The target is a bacterial TNase-like domain-containing protein.

Target sequence: MKNILFIVLLLPAINCFGEDSFRVVSVHDGDSVTVLTVEKKQIKIRLEGIDAPELKQAFGSRAKEHLSSLIMGKDVTLILKGEDLYNRTLSKILLDGQDVNLTMISDGFAWHYSKYSKDKKFAEAEAEARTKKKGLWKDQDPVAPWDYRSNQKVKK

Starting minibinder: PPPPLDEDEEERAEERRRRRQEYIDMFQRIREEGKDPEDFSRRFRELEREARADPDLRPLFYLFRAAYRRQLRELRRAQ

Here is the predicted structure of the unmutated complex.
């Protein structure tokens, strides 16, 4: 069977972003980190498709601590998903092949950001975390980060 | 958290976001089409020139450079 070369040709597209690793050198909150390239350049990454509580919001520090416990100081791979309106690079973060963005939702430390993401796995993971009262879903009436930000804007 | 954007700022930010997305798509295409190491290197140098001219692209260029160097080595070994 002479199809091994054809299979290898399909893999280069996957390898574009999945095989190179970057050291996580800072975790800013539950959905933002800085990574370091081999050239020692710092790149700000936002976890695509999720929205964690703001640092001053209830559960915000816990979300940051959880993300830090997962990836701080580790070598991660990035799947670039795009750019946001705030000059941040949107990425899925993989640690040893595991989707860290999904893990934050599954563990109840972030919301699926449905305004910007139609990923069904994220929606299902949030629904399950709500049902199992994981993390922030233990709170009887949790406030979504986008609502929290909107309320802070009105108070000004 | 980033400050809110007014309507004009949002339109300009969307234009910059679209440009950065196009840059990502260009690199992905170059990687998918890259079979010859000399052609792959030449096309990547074009991306480098774009990032030198546009600071908004530079963070992406540095992310791409690691993937580029790995694929270039693989292409050379396959020759």
């Amino acid at each position: 069977m002479k199809n091994i070369l054809f299979i290898v040709l399909l893999l280069p597209a996957i390898n574009c972003f999945g095989e190179d690793s970057f050291r996580v050198v800072s975790v800013h909150d539950g959905d933002s980190v800085t990574v370091l390239t081999v050239e020692k350049k710092q790149i700000k990454i936002r976890l695509e498709g999720i929205d964690a509580p703001e640092l001053k919001q209830a559960f915000g520090s816990r979300a940051k601590e959880h993300l830090s416990s997962l990836i701080m100081g580790k070598d991660v791979t990035l799947i670039l998903k795009g750019e946001d309106l705030y000059n941040r690079t949107l990425s899925k973060i993989l640690l040893d092949g595991q989707d860290v963005n999904l893990t934050m939702i599954s563990d109840g430390f972030a919301w699926h950001y449905s305004k910007y993401s139609k990923d069904k796995k994220f929606a299902e993971a949030e629904a399950e975390a709500r049902t199992k009262k994981k993390g922030l879903w233990k709170d009887q009436d949790p406030v979504a980060p986008w609502d929290y930000r909107s309320n802070q804007k009105v108070k000004k | 958290p980033p400050p809110p954007l007014d309507e004009d700022e949002e339109e300009r930010a969307e234009e910059r976001r679209r440009r950065r997305q196009e840059y990502i798509d260009m690199f992905q295409r170059i990687r998918e089409e890259g079979k010859d190491p000399e052609d792959f290197s030449r096309r990547f140098r074009e991306l480098e020139r774009e990032a030198r001219a546009d600071p908004d692209l530079r963070p992406l260029f540095y992310l791409f450079r690691a993937a580029y160097r790995r694929q270039l080595r693989e292409l050379r070994r396959a020759q």

Every structure and binding outcome here is computed rather than measured.

Does R31N/Y62D/L63N give this binder better affinity than the starting design has?

Result: No, predicted affinity is far poorer. The variant cannot be placed reliably, so only the old contacts are known. Binder Arg31 hydrogen-bonds to the backbone of target Cys16, binder Tyr62 rests on target Lys41, and binder Leu63 meets target Phe22, Ile43 and Leu80. A polar asparagine plausibly suits that greasy patch poorly. The starting sequence remains the working design.

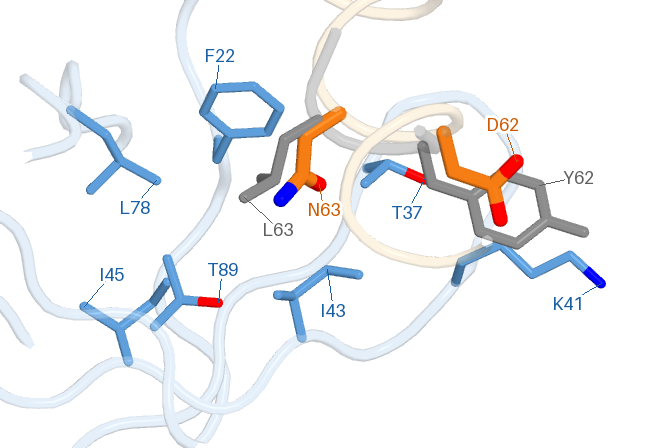
L63N and Y62D are overlaid on the earlier pose, with old side chains gray, new ones orange, and target residues including Phe22, Lys41 and Ile43 blue. Here and below, any dashes link polar atoms that lie close in one sampled model; the description keeps to bonds found in a majority of the models.

Could P4T/L63V/A67V weaken the interaction with the target?

Result: Yes, it is predicted to weaken it greatly. Again, no trustworthy binding arrangement emerges. Beforehand, binder Pro4 touches target Lys153, and the backbone of binder Ala67 hydrogen-bonds to target Asp20. Valine at binder position 63 stays hydrophobic but may be too short to reach leucine's partners.

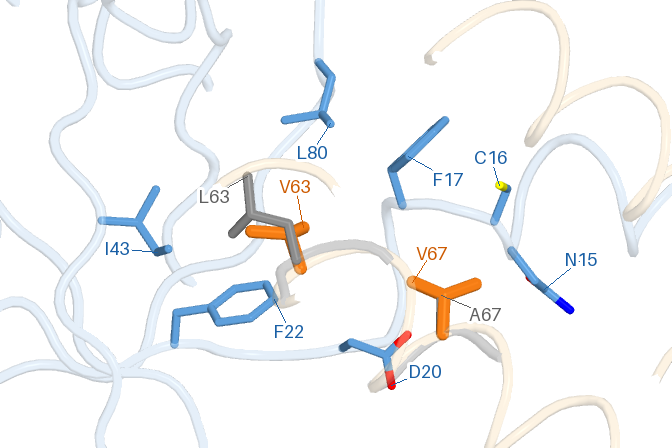
L63V and A67V are overlaid on the earlier pose near target Asp20, Phe22 and Leu80.

What's the binding verdict on P4F/R17A/L60R?

Result: Favorable, with much stronger predicted binding. In the binder's third helix, Leu60 simply lies against target Glu83. Arginine keeps that contact and adds a salt bridge to the acid, plus hydrogen bonds to target Asn87 and Thr89. Binder Phe4 meets target Lys153 as proline did, while Ala17, in the binder's first helix, gives up most of arginine's contact with target Glu83, Asp84 and Leu85. The new polar bonds may help, but no edit is tested alone. All three enter the working design.

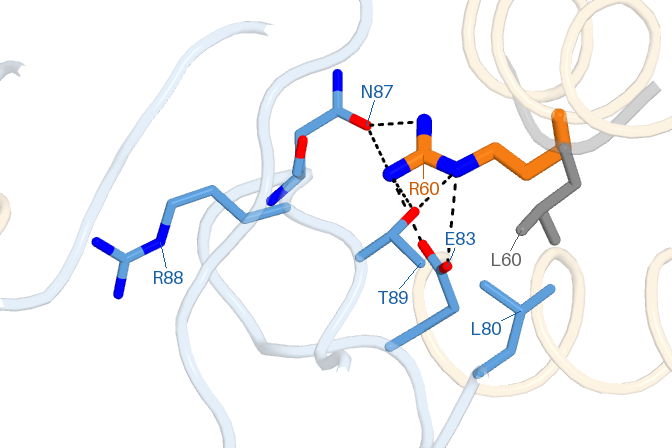
L60R is shown with target Glu83, Asn87 and Thr89.

Does Q28N/P59E/A66P improve on the working design's affinity?

Result: No, computed affinity is far poorer. Before the edits, binder Gln28 has no lasting target contact, binder Pro59 grazes target Gln42 and Ile43, and binder Ala66 grazes target Asp20, Val38 and Glu39. The variant has no dependable placement, and these faint contacts do not explain the drop.

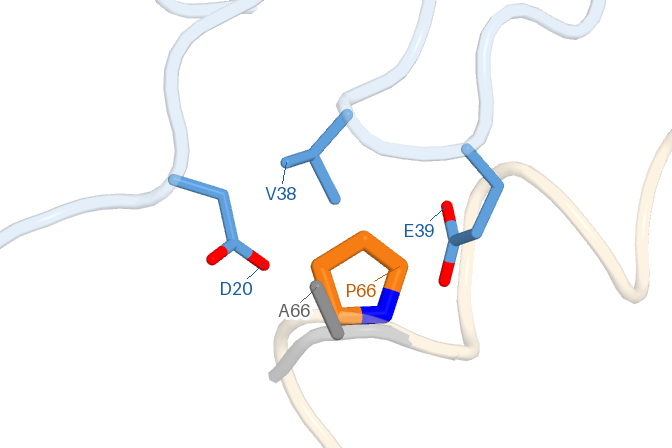
A66P is overlaid on the earlier pose beside target Asp20, Val38 and Glu39.

Could Q28N/A66P/A67I weaken the interaction?

Result: Unlikely; it is predicted to strengthen it. Two binder alanines that only skim the target become Pro66, against target Phe22, and Ile67, against target Phe22 and Leu80. Binder Asn28 gains a hydrogen bond to the target's Leu80 backbone. Because Q28N and A66P also appear in the previous variant, the difference lies in adding A67I, omitting P59E, or both. Fuller coverage of the hydrophobic patch is a likely reason. This becomes the working design.

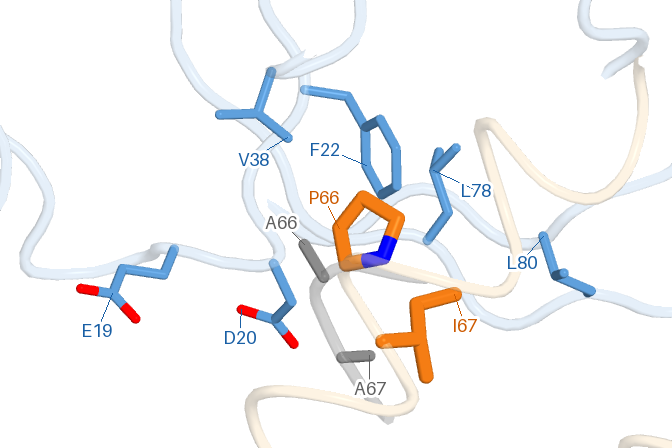
A67I and A66P appear near target Phe22 and Leu80, with the old binder overlaid on the new pose.

What's the binding verdict on Q21R/R60T/Y62A?

Result: Unfavorable, with much weaker modelled binding. Binder Arg21 loses glutamine's hydrogen bonds to the backbone of target Lys81 and Glu83. Binder Thr60 hardly reaches target Glu83 and makes none of arginine's polar bonds, and binder Ala62 abandons the tyrosine's contacts with target Thr37, Glu39 and Lys41. These losses may add up.

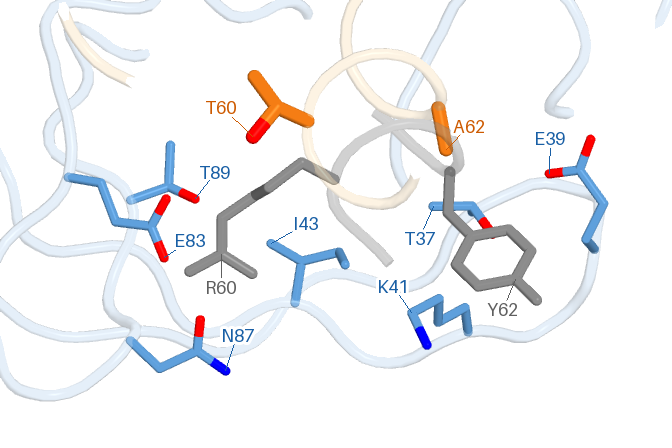
R60T and Y62A are shown with target Glu39, Lys41 and Glu83.

Does L5E/Q21T/P59E give better affinity than the working design has?

Result: Yes, predicted affinity is better. Binder Thr21 keeps glutamine's contact with target Gly82 and its hydrogen bond to the Glu83 backbone, though not the one to Lys81. Binder position 5 stays off the target, and position 59 still only brushes target Ile43. Elsewhere, binder Pro1 settles on target Tyr86, and binder Phe4 on target Leu85 and Tyr86, which may account for some of the gain. All three edits are carried forward, so P59E is tolerable in this setting.

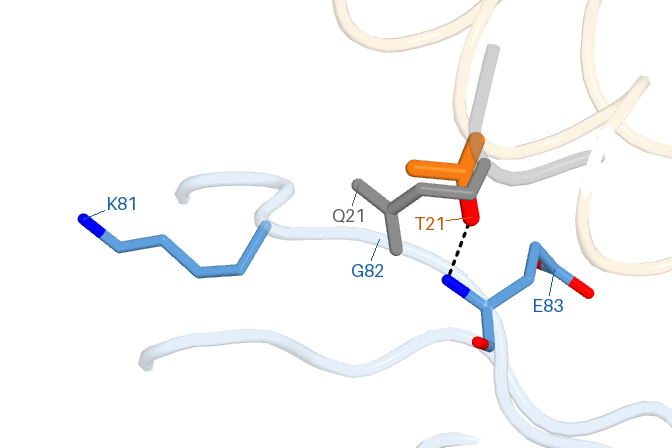
Q21T is shown beside target Lys81, Gly82 and Glu83.

Could A17P/L63I/R69N weaken the interaction?

Result: Yes, weaker binding is expected. Binder Pro17 loses contact with target Glu83 and may distort the first helix. Binder Ile63 keeps target Ile43 and Leu80 but loses Phe22 and Thr89. Binder Asn69 trades a salt bridge with target Glu19 for a hydrogen bond to its backbone. The binder also shifts position, making blame hard to assign.

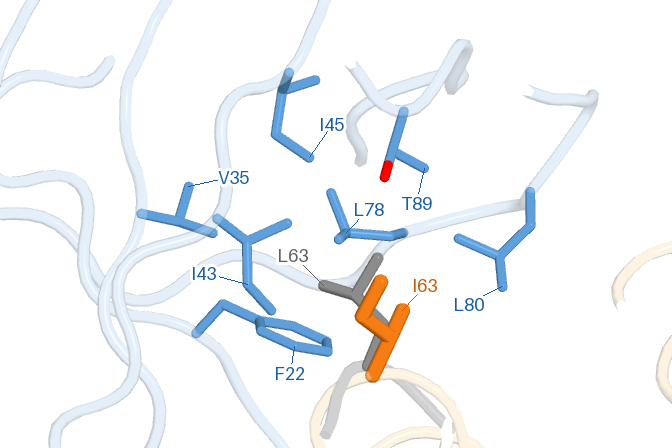
L63I is shown among target Phe22, Ile43, Leu80 and Thr89.

What's the binding verdict on A13Y/A17M/R69K?

Result: Unfavorable, with weaker predicted binding. The larger binder residues Tyr13 and Met17 both engage target Leu85, but binder Phe4 and Glu14 let go of it, so the new contacts may merely displace old ones. Binder Lys69, although still positive, loses arginine's salt bridge with target Glu19.

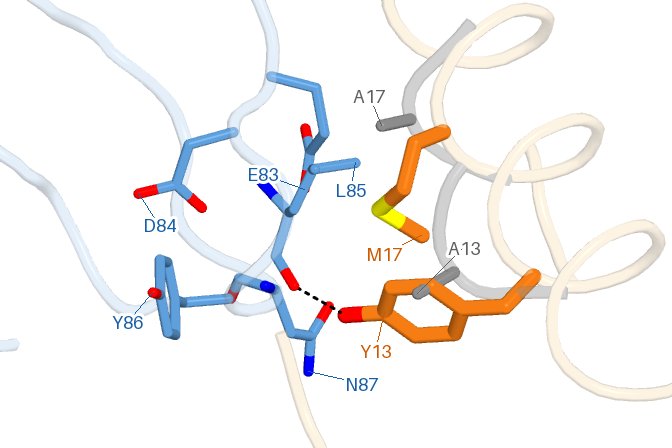
A17M and A13Y are shown near target Glu83, Leu85 and Tyr86.

Does R31L/Y62D/L63P raise affinity above the working design's?

Result: No, computed affinity is poorer. Binder position 31 is off the target before and after. Binder Asp62 loses the ring's contacts with target Glu39 and Lys41, and its charge may be unwelcome near that glutamate. Binder Pro63 touches target Lys41 and Ile43 but leaves Phe22, Leu80 and Thr89; proline can also strain a helix.

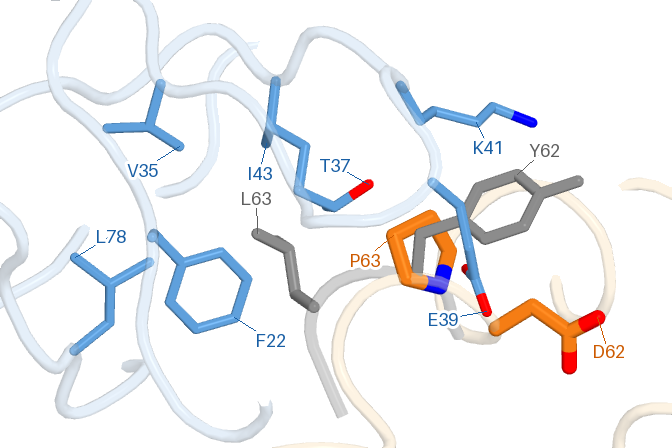
L63P and Y62D are shown with target Phe22, Glu39, Lys41 and Ile43.

Could R65Q/I67V/R70Y loosen the binder's hold?

Result: Yes, it is predicted to weaken it. Neutral side chains at binder positions 65 and 70 remove salt bridges to target Glu39 and Asp20, respectively, although the tyrosine lies against target Asp20 and Thr77. Binder Val67, a carbon smaller than isoleucine, no longer reaches target Leu78. Both lost charge pairing and thinner packing could contribute.

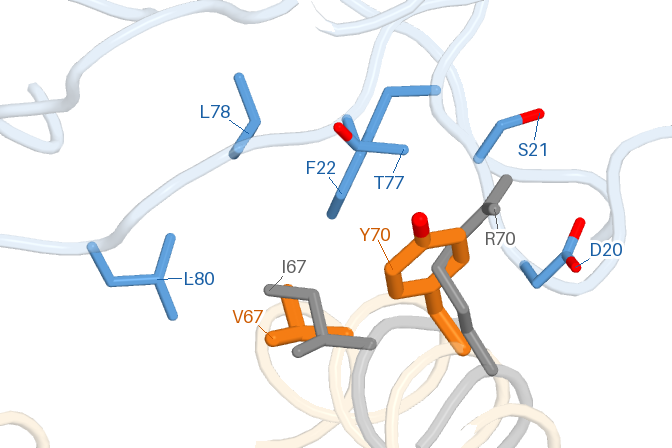
I67V and R70Y are shown near target Asp20, Thr77 and Leu78.

What's the binding verdict on N28M/L63V/R65H?

Result: Unfavorable, with far weaker binding expected. Binder Met28 touches target Leu80 but cannot donate asparagine's hydrogen bond. Binder Val63 retains only target Ile43, binder His65 loses the salt bridge to target Glu39, and the binder moves on the surface. Both variants containing L63V fare very poorly, suggesting that leucine's reach matters.

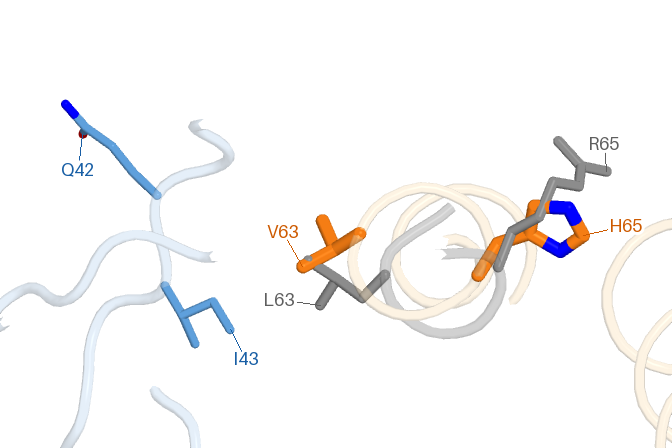
L63V and R65H appear near target Gln42 and Ile43, with the old binder overlaid on the new pose.

Does E7P/D25R/E32R give better affinity than the working design has?

Result: No, predicted affinity is about equal. In the binder's first helix, positions 7 and 32 have no persistent contact either way, and position 25 loses only a glancing touch on target Lys81. Their small part in the interface probably explains why so much charge can change harmlessly. The edits are not kept.

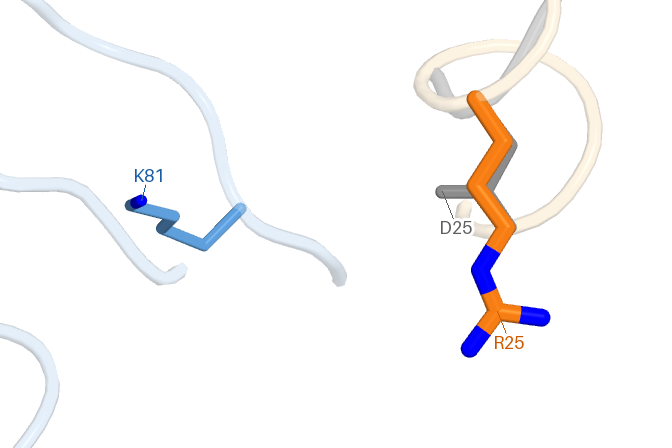
D25R is shown beside target Lys81.

Could R16L/L63W/P66H weaken the interaction?

Result: Yes, modelled binding is weaker. Binder Trp63 holds only target Ile43 and the binder is displaced, as though the ring were too bulky for leucine's place. Binder His66 keeps target Phe22 while exchanging Asp20 for Val38. Binder position 16 only grazes target Asn87 with either side chain.

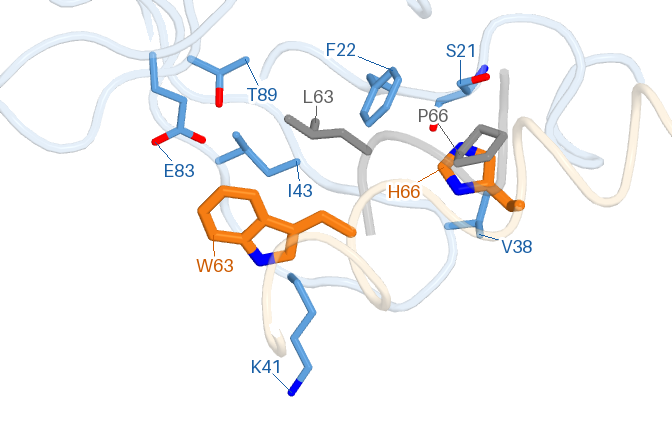
L63W and P66H are shown with target Phe22, Val38 and Ile43.

What's the binding verdict on E14M/L63I/P66R?

Result: Unfavorable, with much weaker computed binding. Binder Met14 still meets target Leu85, and binder Ile63 this time keeps all of leucine's partners. Binder Arg66 even adds hydrogen bonds to the backbone of target Gly18, Glu19 and Ser21. These contacts do not explain the decline. Losses elsewhere might: binder Tyr62 and Arg65 release target Glu39, and binder Arg60 loses its bond to target Thr89.

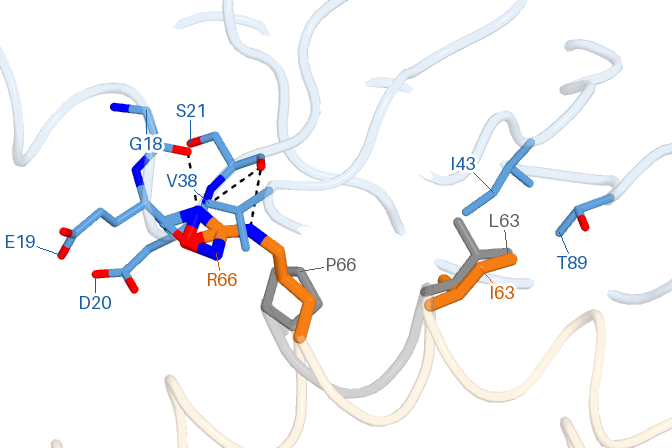
L63I and P66R are shown near target Gly18, Glu19, Ser21 and Ile43.

Does F4L/R20H/F27H improve affinity for the target?

Result: No, predicted affinity is far poorer. Binder Leu4 keeps target Tyr86 but loses Leu85. Binder His20, shorter than arginine and mostly neutral, hydrogen-bonds to target Glu83 but gives up the salt bridge there and the bond to target Asn87. Binder His27 loses phenylalanine's contact with target Leu80. The first helix thus seems to lose both polar and hydrophobic support.

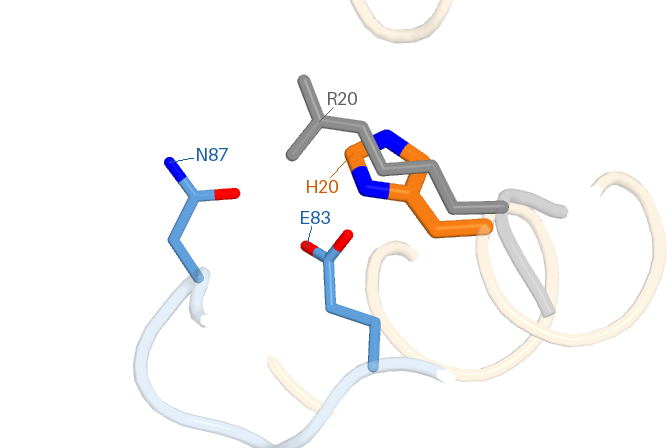
R20H is shown with target Glu83 and Asn87.

Could F4P/E11R/R60L weaken the interaction?

Result: Unlikely; it is predicted to stay similar. Binder Pro4 leaves target Leu85 and Tyr86, binder Leu60 loses arginine's bonds to target Glu83, Asn87 and Thr89, and binder position 11 stays clear of the target. The contacts do not explain why this costs so little. Two earlier edits are reversed here, so neither Phe4 nor Arg60 appears indispensable to this binder. The working design is unchanged.

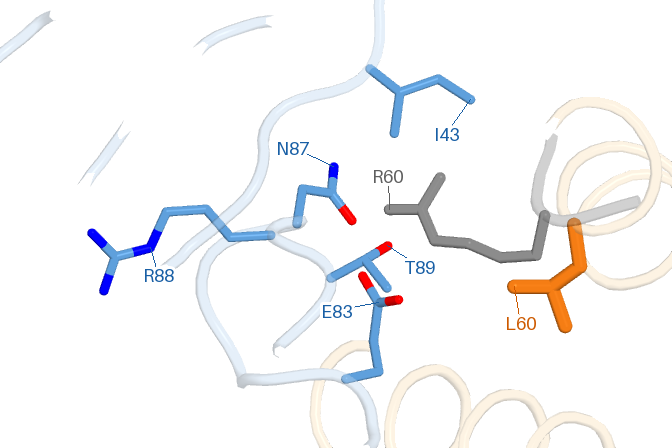
R60L is shown with target Glu83, Asn87 and Thr89.

The best design overall combines P4F/R17A/L60R, Q28N/A66P/A67I and L5E/Q21T/P59E. It is predicted to bind far better than the start, with a confidently modelled interface.

Final sequence: PPPFEDEDEEERAEERARRRTEYIDMFNRIREEGKDPEDFSRRFRELEREARADPDLRERFYLFRPIYRRQLRELRRAQ

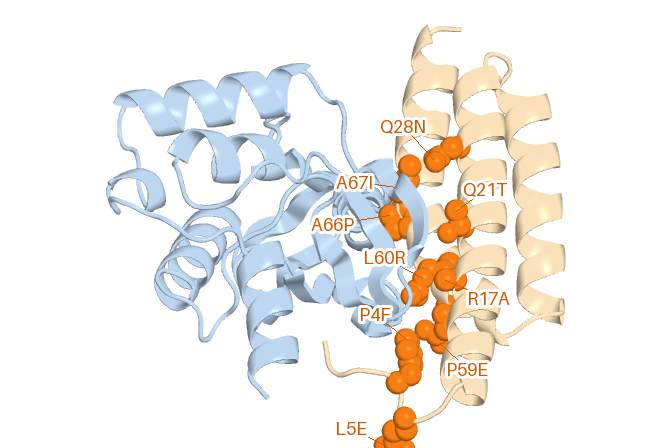
The final complex shows the target in pale blue, the binder in pale orange, and side chains that differ from the start as orange spheres.

The predictions favor a binder that covers the hydrophobic strand surface formed by target Phe22, Ile43, Leu78 and Leu80. Binder Leu63 and Ile67 supply aliphatic side chains there, supported by Ile24, Phe27, Phe64 and Pro66. Every variant replacing Leu63 is predicted to bind worse, though always alongside other edits.

Around that patch, the predictions favor arginines facing acids: binder Arg20 with target Glu83, binder Arg65 with target Glu39, binder Arg69 with target Glu19, and binder Arg70 and Arg73 with target Asp20. Binder Arg60 also pairs with target Glu83, although a variant with leucine there holds level. Small polar side chains at binder positions 21 and 28 bond to the target's backbone, and an aromatic ring at binder position 62 covers target Glu39 and Lys41.

They argue against polar, shorter, beta-branched or bulky replacements for binder Leu63, against stripping away several surrounding contacts at once, and against larger side chains whose new contacts come at the expense of existing ones.